# Designing a minibinder against a glyoxalase-related protein

The target is a glyoxalase-related protein domain-containing protein from Pseudomonadota, and the sequence shown may be just one domain of it.

Target sequence: MNIHSIGEAKRRAAQLRKIAAEKGEPLPHGKALERVAREQGAHDWNTLRARLAKAEAPTPAPDFLALRRGSLVEGRYMNQPFTGRIVDVSAEGQTLRLSIHLDQAVDTVAFASFSNMRRRVSGTIGKDGQSAERTSNGIPHLMITRMNS

The binding site combines strands and loops, with aromatic rings, arginines and small polar side chains on its surface. The binder has 86 residues and meets this site with its second helix, its first strand and the loop between them.

Starting binder: SPVTKRQAYRIAKRAILLFAQNVPLTKKEIEKYIREVAEIVYDLHNGDDPDPVPIILRHKGYTLELINGKHIIIYDKKGIIIKEAN

This is the structural model for those sequences.
Amino acid sequence: MNIHSIGEAKRRAAQLRKIAAEKGEPLPHGKALERVAREQGAHDWNTLRARLAKAEAPTPAPDFLALRRGSLVEGRYMNQPFTGRIVDVSAEGQTLRLSIHLDQAVDTVAFASFSNMRRRVSGTIGKDGQSAERTSNGIPHLMITRMNS
Amino acid sequence: SPVTKRQAYRIAKRAILLFAQNVPLTKKEIEKYIREVAEIVYDLHNGDDPDPVPIILRHKGYTLELINGKHIIIYDKKGIIIKEAN
Repeated sequence: MNIHSIGEAKRRAAQLRKIAAEKGEPLPHGKALERVAREQGAHDWNTLRARLAKAEAPTPAPDFLALRRGSLVEGRYMNQPFTGRIVDVSAEGQTLRLSIHLDQAVDTVAFASFSNMRRRVSGTIGKDGQSAERTSNGIPHLMITRMNS
Repeated sequence: SPVTKRQAYRIAKRAILLFAQNVPLTKKEIEKYIREVAEIVYDLHNGDDPDPVPIILRHKGYTLELINGKHIIIYDKKGIIIKEAN
């Protein structure tokens, strides 16, 4: 019982097709899916797909308070996208103060004639990955949008 | 440390008017740069980032650096400092 998602089921079907092709017995994609359904105890593919779709809860929102030194992150700083690594973290109640080393320097300024190039940024984020501080346009100064490690 | 919008405007005005004394700018360019620097200063000084990286303006080969809302350095087209103020 190793299949918990539609994506896993499709990967299994592709594996079955590869095995069948190696034996010289081509297996159409639809028949491979029906075989996966029977392997999983479902009457047919539509039944398995519906069961798996219900079992696939929406991906839980990341817990950004779990970030630690060495965590790889994606986000925005002054609304400019970045990738980087957490180099310092300290807990402050229900927030984290972060220092991030950016993979590439980011220009924090959108106006064409100006620049403010940063390779390291810092900020304090809450559970949702956002700082309380906002730009004059109402955007959080620091937003973590993805934890990649 | 945080600044008000009025303080950010004063910082911007000081920097751009000094730039204009040394570099030919039109009235429209002065007004535009003051508004833009004020927005940048407000946003950077009200962030939680201690790194004192300069705001750099490049205009027709001339350069203005504004550091922490106080230190101003102006360079000519050859990159030579022509004015500095704190």

All structures and binding effects here are computed rather than measured, so they may be mistaken. Each step edits the working design, meaning the best binder so far, and is judged against it. Edited positions always belong to the binder.

## The strand, the helix and the loop

Step 1. Is R to L at position 58 expected to make this design a weaker binder of the target?

Prediction: Yes, weaker, so the edit is dropped. On the binder's strand, R58 pairs its backbone with target S113 and also hydrogen bonds to target S115. Leucine keeps the backbone pairing, but its side chain has no polar group to offer S115. Losing that bond probably contributes to the decline.

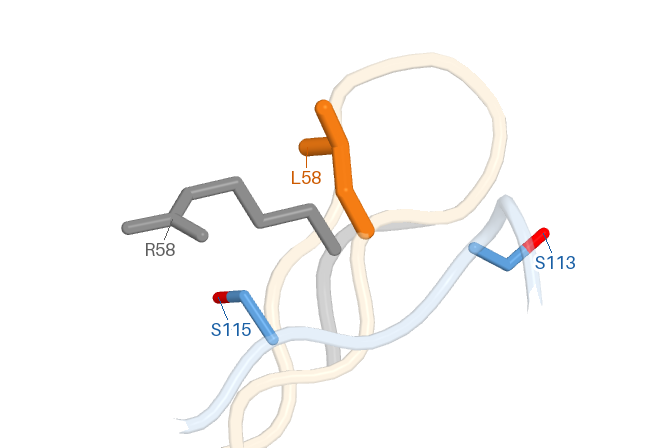
R to L at position 58, with the old side chain in gray, the new one in orange and target S113 and S115 in blue. Dashes in these pictures mark polar contacts in a single prediction; only those that persist from model to model count as bonds in the text.

Step 2. In the model, do E to Q at position 36 and D to T at position 51 tighten or loosen the complex?

Prediction: They tighten it, and both enter the working design. On the helix, Q36 rests against target F111 and F114 as the glutamate does. In the loop, D51 grazes target R118 and R120, while T51 grazes only R118. Each edit removes a negative charge, and a neutral amide may suit the aromatic rings better, but neither edit can be credited alone.

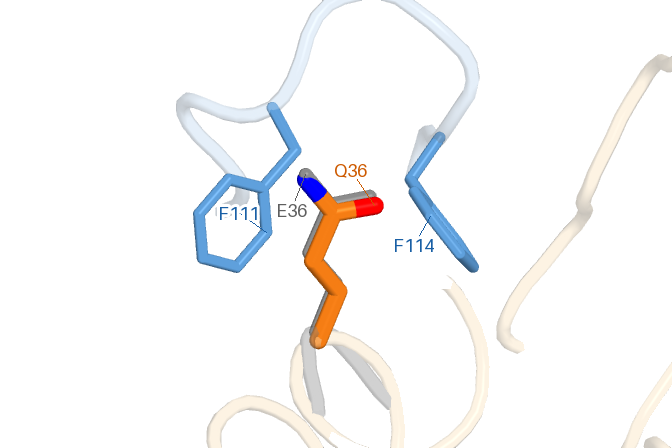
E to Q at position 36, beside target F111 and F114.

Step 3. For predicted binding, is the variant with G to H at position 47 and L to M at position 57 an improvement or a regression?

Prediction: A regression, and neither edit is kept. In the loop, G47 only brushes target H141, whereas histidine lies against target M78 and H141 and hydrogen bonds to Y77. On the strand, methionine keeps leucine's contact with target F114 but not with S113. Hydrogen bonds from binder D43 to target H141 and from binder R58 to target S115 also disappear. These losses may outweigh the new contacts.

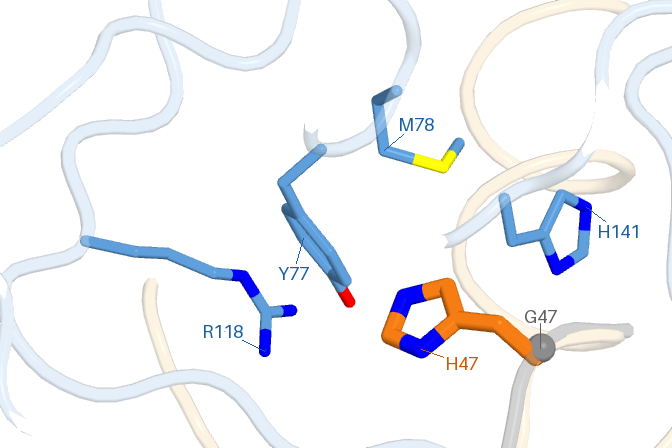
G to H at position 47, among target Y77, M78, R118 and H141.

## The strand and the approach to it

Step 4. Does L to I at position 57 weaken predicted binding?

Prediction: Yes, greatly, so leucine stays. L57 sits against target S113 and F114, while the isoleucine variant cannot be placed reliably on the target. The two side chains are equal in size, but isoleucine branches closer to the backbone, which suggests that shape matters here as well as hydrophobicity.

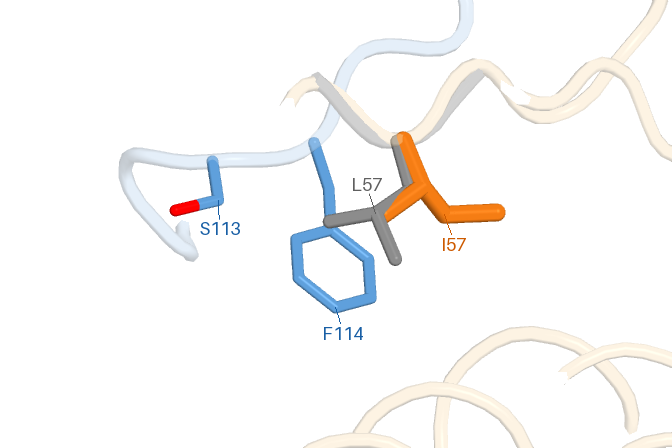
L to I at position 57, with target S113 and F114.

Step 5. Does V to Q at position 53 tighten or loosen the modelled complex?

Prediction: It loosens the complex, and the edit is set aside. Either residue at this loop position makes a backbone hydrogen bond to target N116 and leans on target R118, so the contacts do not explain the difference.

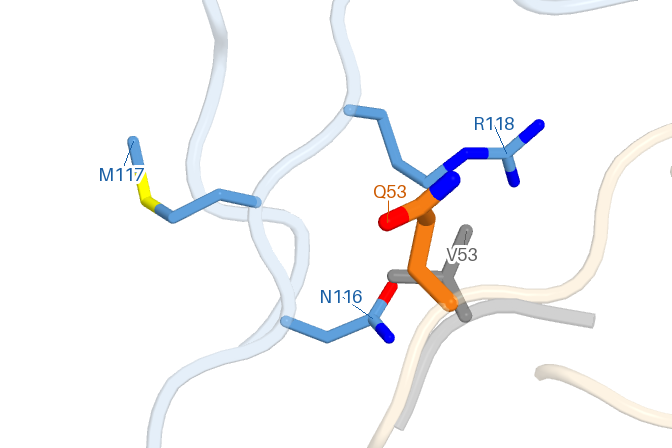
V to Q at position 53, near target N116, M117 and R118.

Step 6. In terms of computed binding, is P to I at position 54 an improvement or a regression?

Prediction: A large improvement, and it is carried forward. Both residues make a backbone hydrogen bond from the strand to target N116. The contacts change nearby: binder T51 now presses against target R118 and hydrogen bonds to it, while binder V53 lets go of N116 and R118. Isoleucine favors strands and lacks proline's constraining ring, so it may let the neighboring loop settle differently.

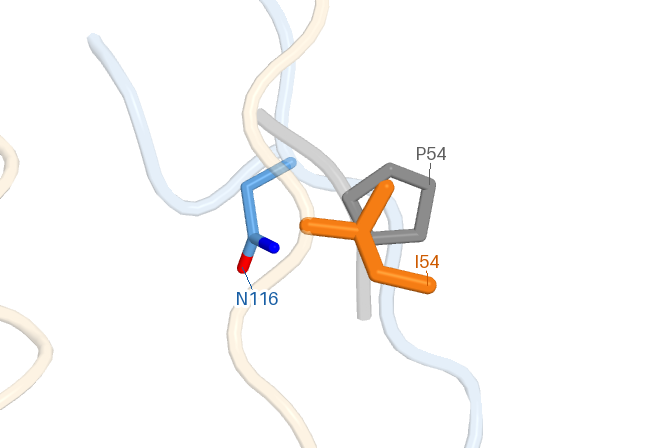
P to I at position 54, next to target N116.

## The aspartates and the strand backbone

Step 7. Are D to E at position 43 and D to Y at position 48 expected to make a weaker binder?

Prediction: Yes, much weaker, and both are discarded. On the helix, D43 hydrogen bonds to target S136 and H141. In the loop, D48 forms a salt bridge with target R97 and a hydrogen bond with target T124. The variant has no dependable bound structure. Glutamate's extra length or tyrosine's uncharged bulk could each be disruptive, and this step cannot separate them.

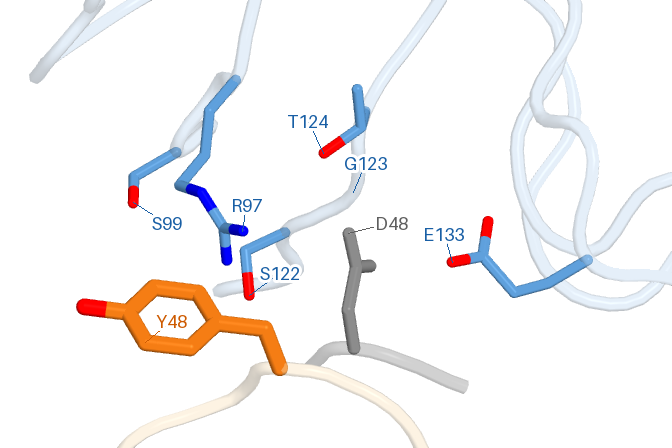
D to Y at position 48, with target residues including R97, T124 and E133.

Step 8. In the model, does D to M at position 48 tighten or loosen the complex?

Prediction: It loosens it sharply, so D48 remains. Methionine touches target E133 but gives up the aspartate's bonds to target R97 and T124. Although D48 lies close to the like charge of E133, its favorable polar contacts appear to be worth much more than relief from that repulsion.

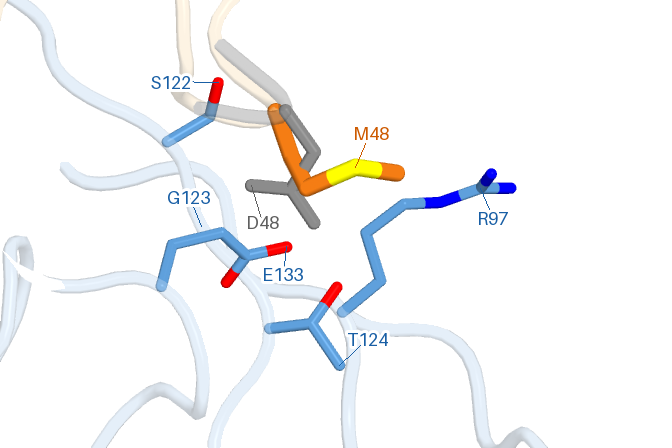
D to M at position 48, among target R97, S122, G123, T124 and E133.

Step 9. Is D to P at position 49 a predicted improvement or regression over the working design?

Prediction: A large regression, and it is not kept. From the loop, D49 forms a salt bridge with target R118 and hydrogen bonds to target Y77 and the backbone of S122. Proline only skims Y77 and R118, and binder D48 and T51 each lose a hydrogen bond too. The aspartate seems to help position the surrounding loop.

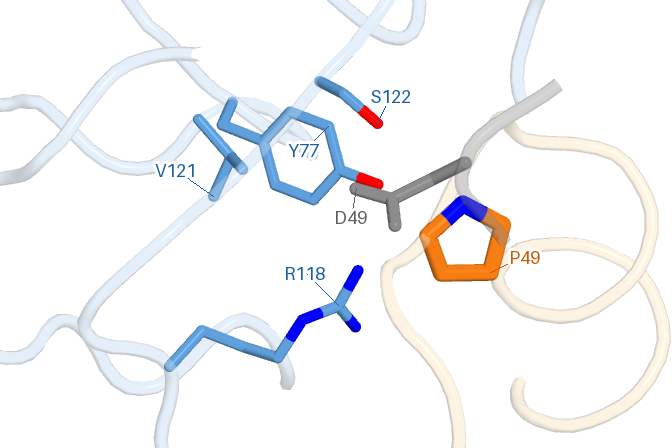
D to P at position 49, with target Y77, R118, V121 and S122.

Step 10. Does I to A at position 56 weaken computed binding?

Prediction: Yes, by a wide margin, so isoleucine stays. I56 pairs its backbone with target S115, and the alanine variant yields no trustworthy complex. Alanine could in principle make the same bond, so the larger side chain may be needed to keep the strand in shape.

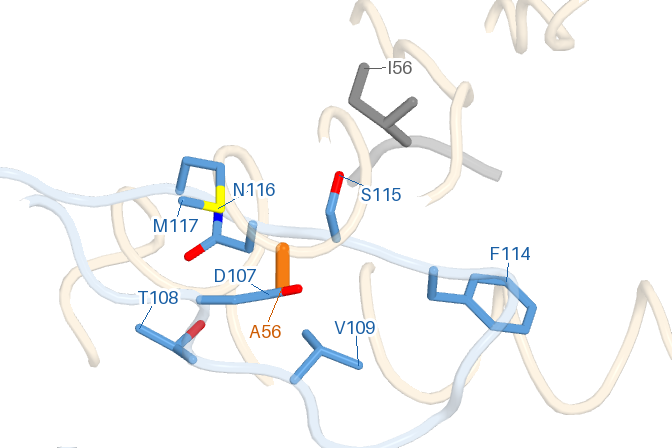
I to A at position 56, laid onto the earlier design's pose near target V109, F114, S115 and N116.

Step 11. Does D to W at position 49 tighten or loosen the modelled complex?

Prediction: It loosens it greatly, and the edit is dropped. Tryptophan lies against target Y77, T108 and R118 but replaces neither the aspartate's salt bridge nor its hydrogen bonds. Taken with the proline result, this suggests that the site rewards a negative charge and that added bulk is no substitute.

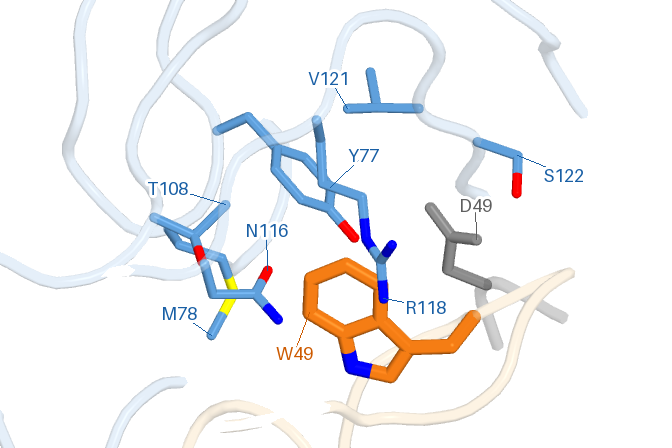
D to W at position 49, with target residues including Y77, T108, R118 and S122.

## The helix face and its surroundings

Step 12. For predicted binding, is G to A at position 47 an improvement or a regression?

Prediction: An improvement, and alanine joins the working design. Glycine hardly reaches target E133 and H141, whereas alanine settles against H141 with no contacts lost elsewhere. Its methyl group probably fills a small gap and may also make the loop less flexible.

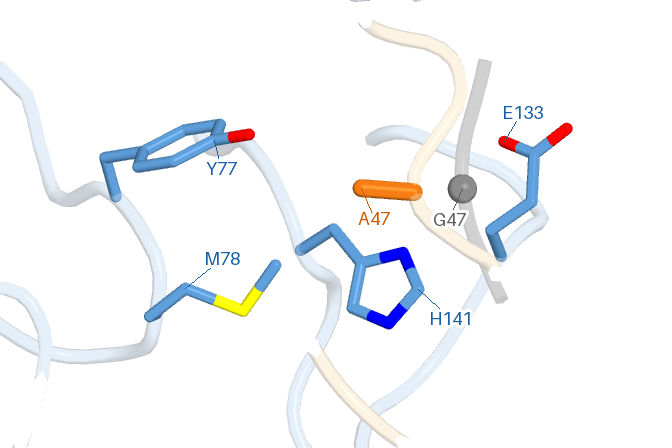
G to A at position 47, near target Y77, M78, E133 and H141.

Step 13. Is I to S at position 40 expected to weaken binding?

Prediction: Yes, severely, so I40 is retained. This helix residue nestles against target V109, F111 and F114. The small, polar serine makes only glancing contact with V109 and F111, probably leaving the hydrophobic patch poorly covered.

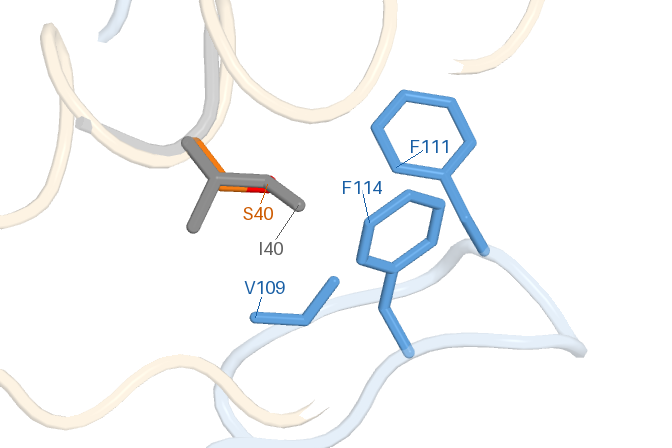
I to S at position 40, facing target V109, F111 and F114.

Step 14. In the model, do Q to L at position 36 and L to M at position 44 tighten or loosen the complex?

Prediction: They loosen it greatly, and neither is adopted. L36 meets target F111 and F114 just as glutamine does. Further along the helix, M44 keeps leucine's contact with target M78 but trades target N116 for T108, and binder T51 loses its hydrogen bond to target R118. These modest shifts do not clearly explain so large a drop or show which edit causes it.

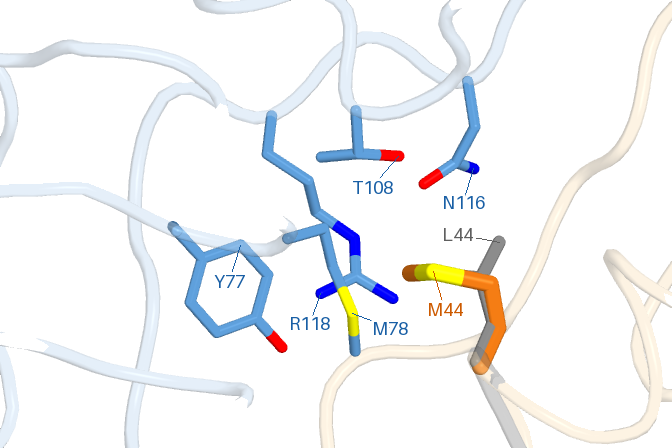
L to M at position 44, with target residues including M78, T108 and N116.

Step 15. In terms of computed binding, is I to H at position 55 an improvement or a regression?

Prediction: A large regression, so isoleucine stays. On the strand, I55 has only faint contact with target F114 and S115, yet the histidine variant finds no convincing placement. Direct contacts explain little here, and isoleucine may instead support the binder's own fold.

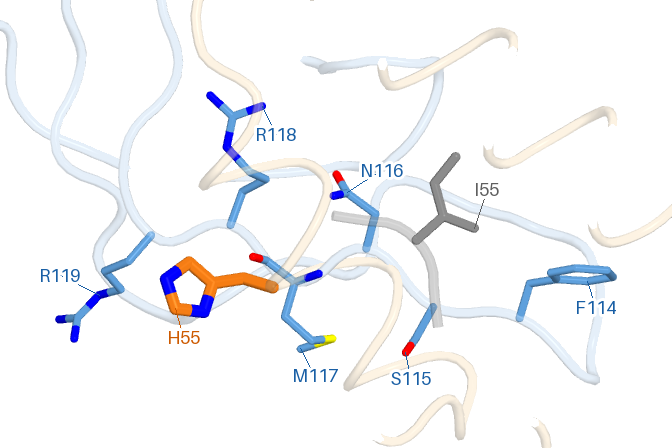
I to H at position 55, laid onto the earlier design's pose beside target F114 through R119.

## The polar contacts

Step 16. Does A to R at position 47 weaken predicted binding?

Prediction: Yes, greatly, and alanine is kept. Arginine still touches target H141 but brings a positive charge close to target R118, and binder D43 loses its backbone hydrogen bond to H141. That bond also vanishes in the variant containing H47, so crowding may add to the charge repulsion.

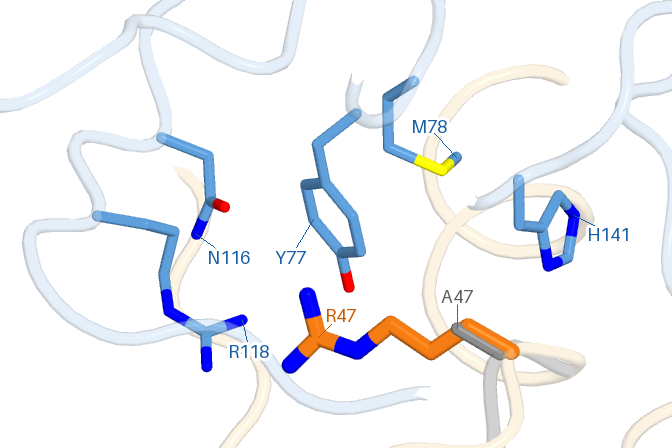
A to R at position 47, with target residues including R118 and H141.

Step 17. Do D to Y at position 49 and R to N at position 58 tighten or loosen the modelled complex?

Prediction: They loosen it sharply, and both are dropped. Tyrosine merely brushes target Y77, forfeiting the aspartate's bonds to Y77, R118 and S122. Asparagine preserves the backbone pairing with target S113 but loses arginine's bond to S115. Both losses echo earlier single edits, so both may contribute.

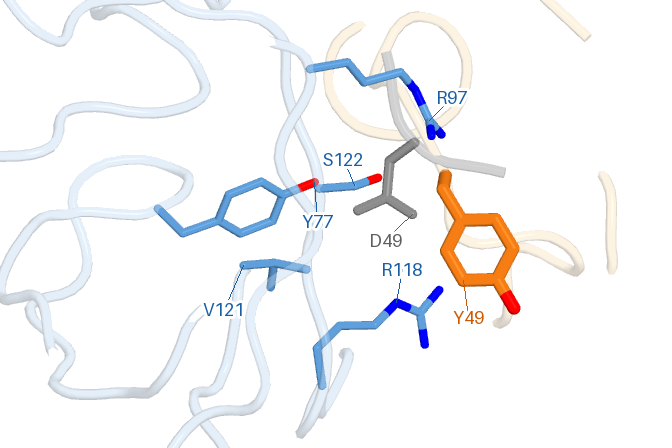
D to Y at position 49, among target Y77, R97, R118, V121 and S122.

Step 18. Is D to L at position 43 a predicted improvement or regression over the working design?

Prediction: A large regression, so D43 remains. The aspartate rests on target T135 and hydrogen bonds to both the backbone and side chain of target S136. With leucine, the binder's position on the target is uncertain. Its side chain is similar in size but cannot accept hydrogen bonds, which is the likely reason.

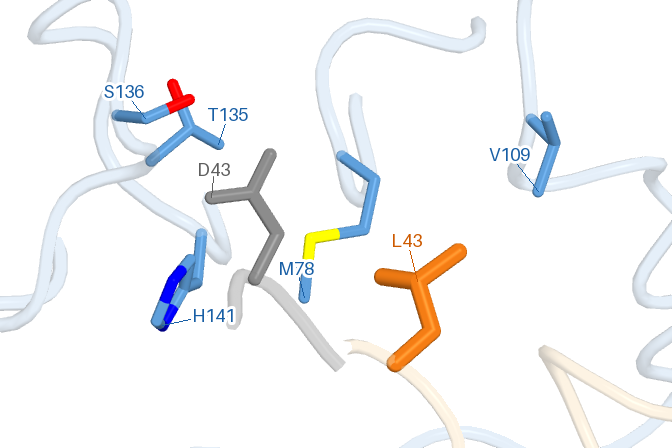
D to L at position 43, laid onto the earlier design's pose near target T135, S136 and H141.

## The whole interface

The best design overall carries E to Q at position 36, G to A at position 47, D to T at position 51 and P to I at position 54. It is predicted to bind far better than the start, and its interface is modelled with confidence.

Final binder: SPVTKRQAYRIAKRAILLFAQNVPLTKKEIEKYIRQVAEIVYDLHNADDPTPVIIILRHKGYTLELINGKHIIIYDKKGIIIKEAN

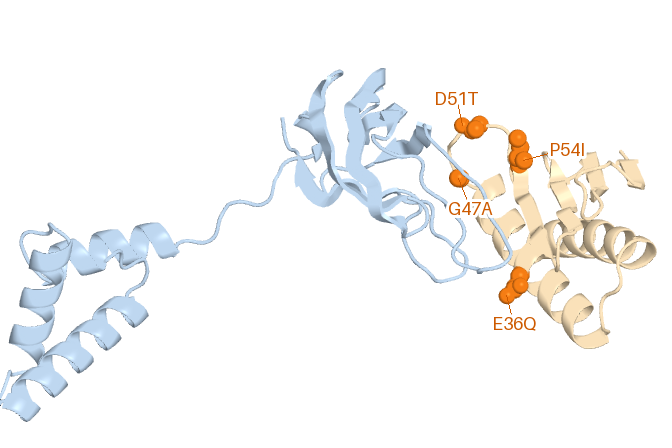
The final complex, with the target in pale blue, the binder in pale orange and side chains that differ from the start as orange spheres.

On the binder's helix, the predictions favor hydrophobic cover for target V109, F111 and F114, centered on I40 and flanked by Y33, Q36 and V37. They also favor a short hydrogen bond acceptor, D43, facing target S136. Leucine at 44 covers target M78, though it is never tested alone.

In the loop, they favor D48 and D49, whose negative charges meet target R97 and R118, and a small alanine at 47 against target H141. Neutral T51 and the helix's Q36 are supported only as a pair.

On the strand, they favor backbone hydrogen bonds to target S113, S115 and N116, with isoleucines at 54 to 56, leucine at 57 and an arginine at 58 that reaches S115. They argue against proline at 54, a bulky positive residue at 47, a small polar one at 40, and trading the aspartates at 43, 48 or 49 for nonpolar or aromatic side chains.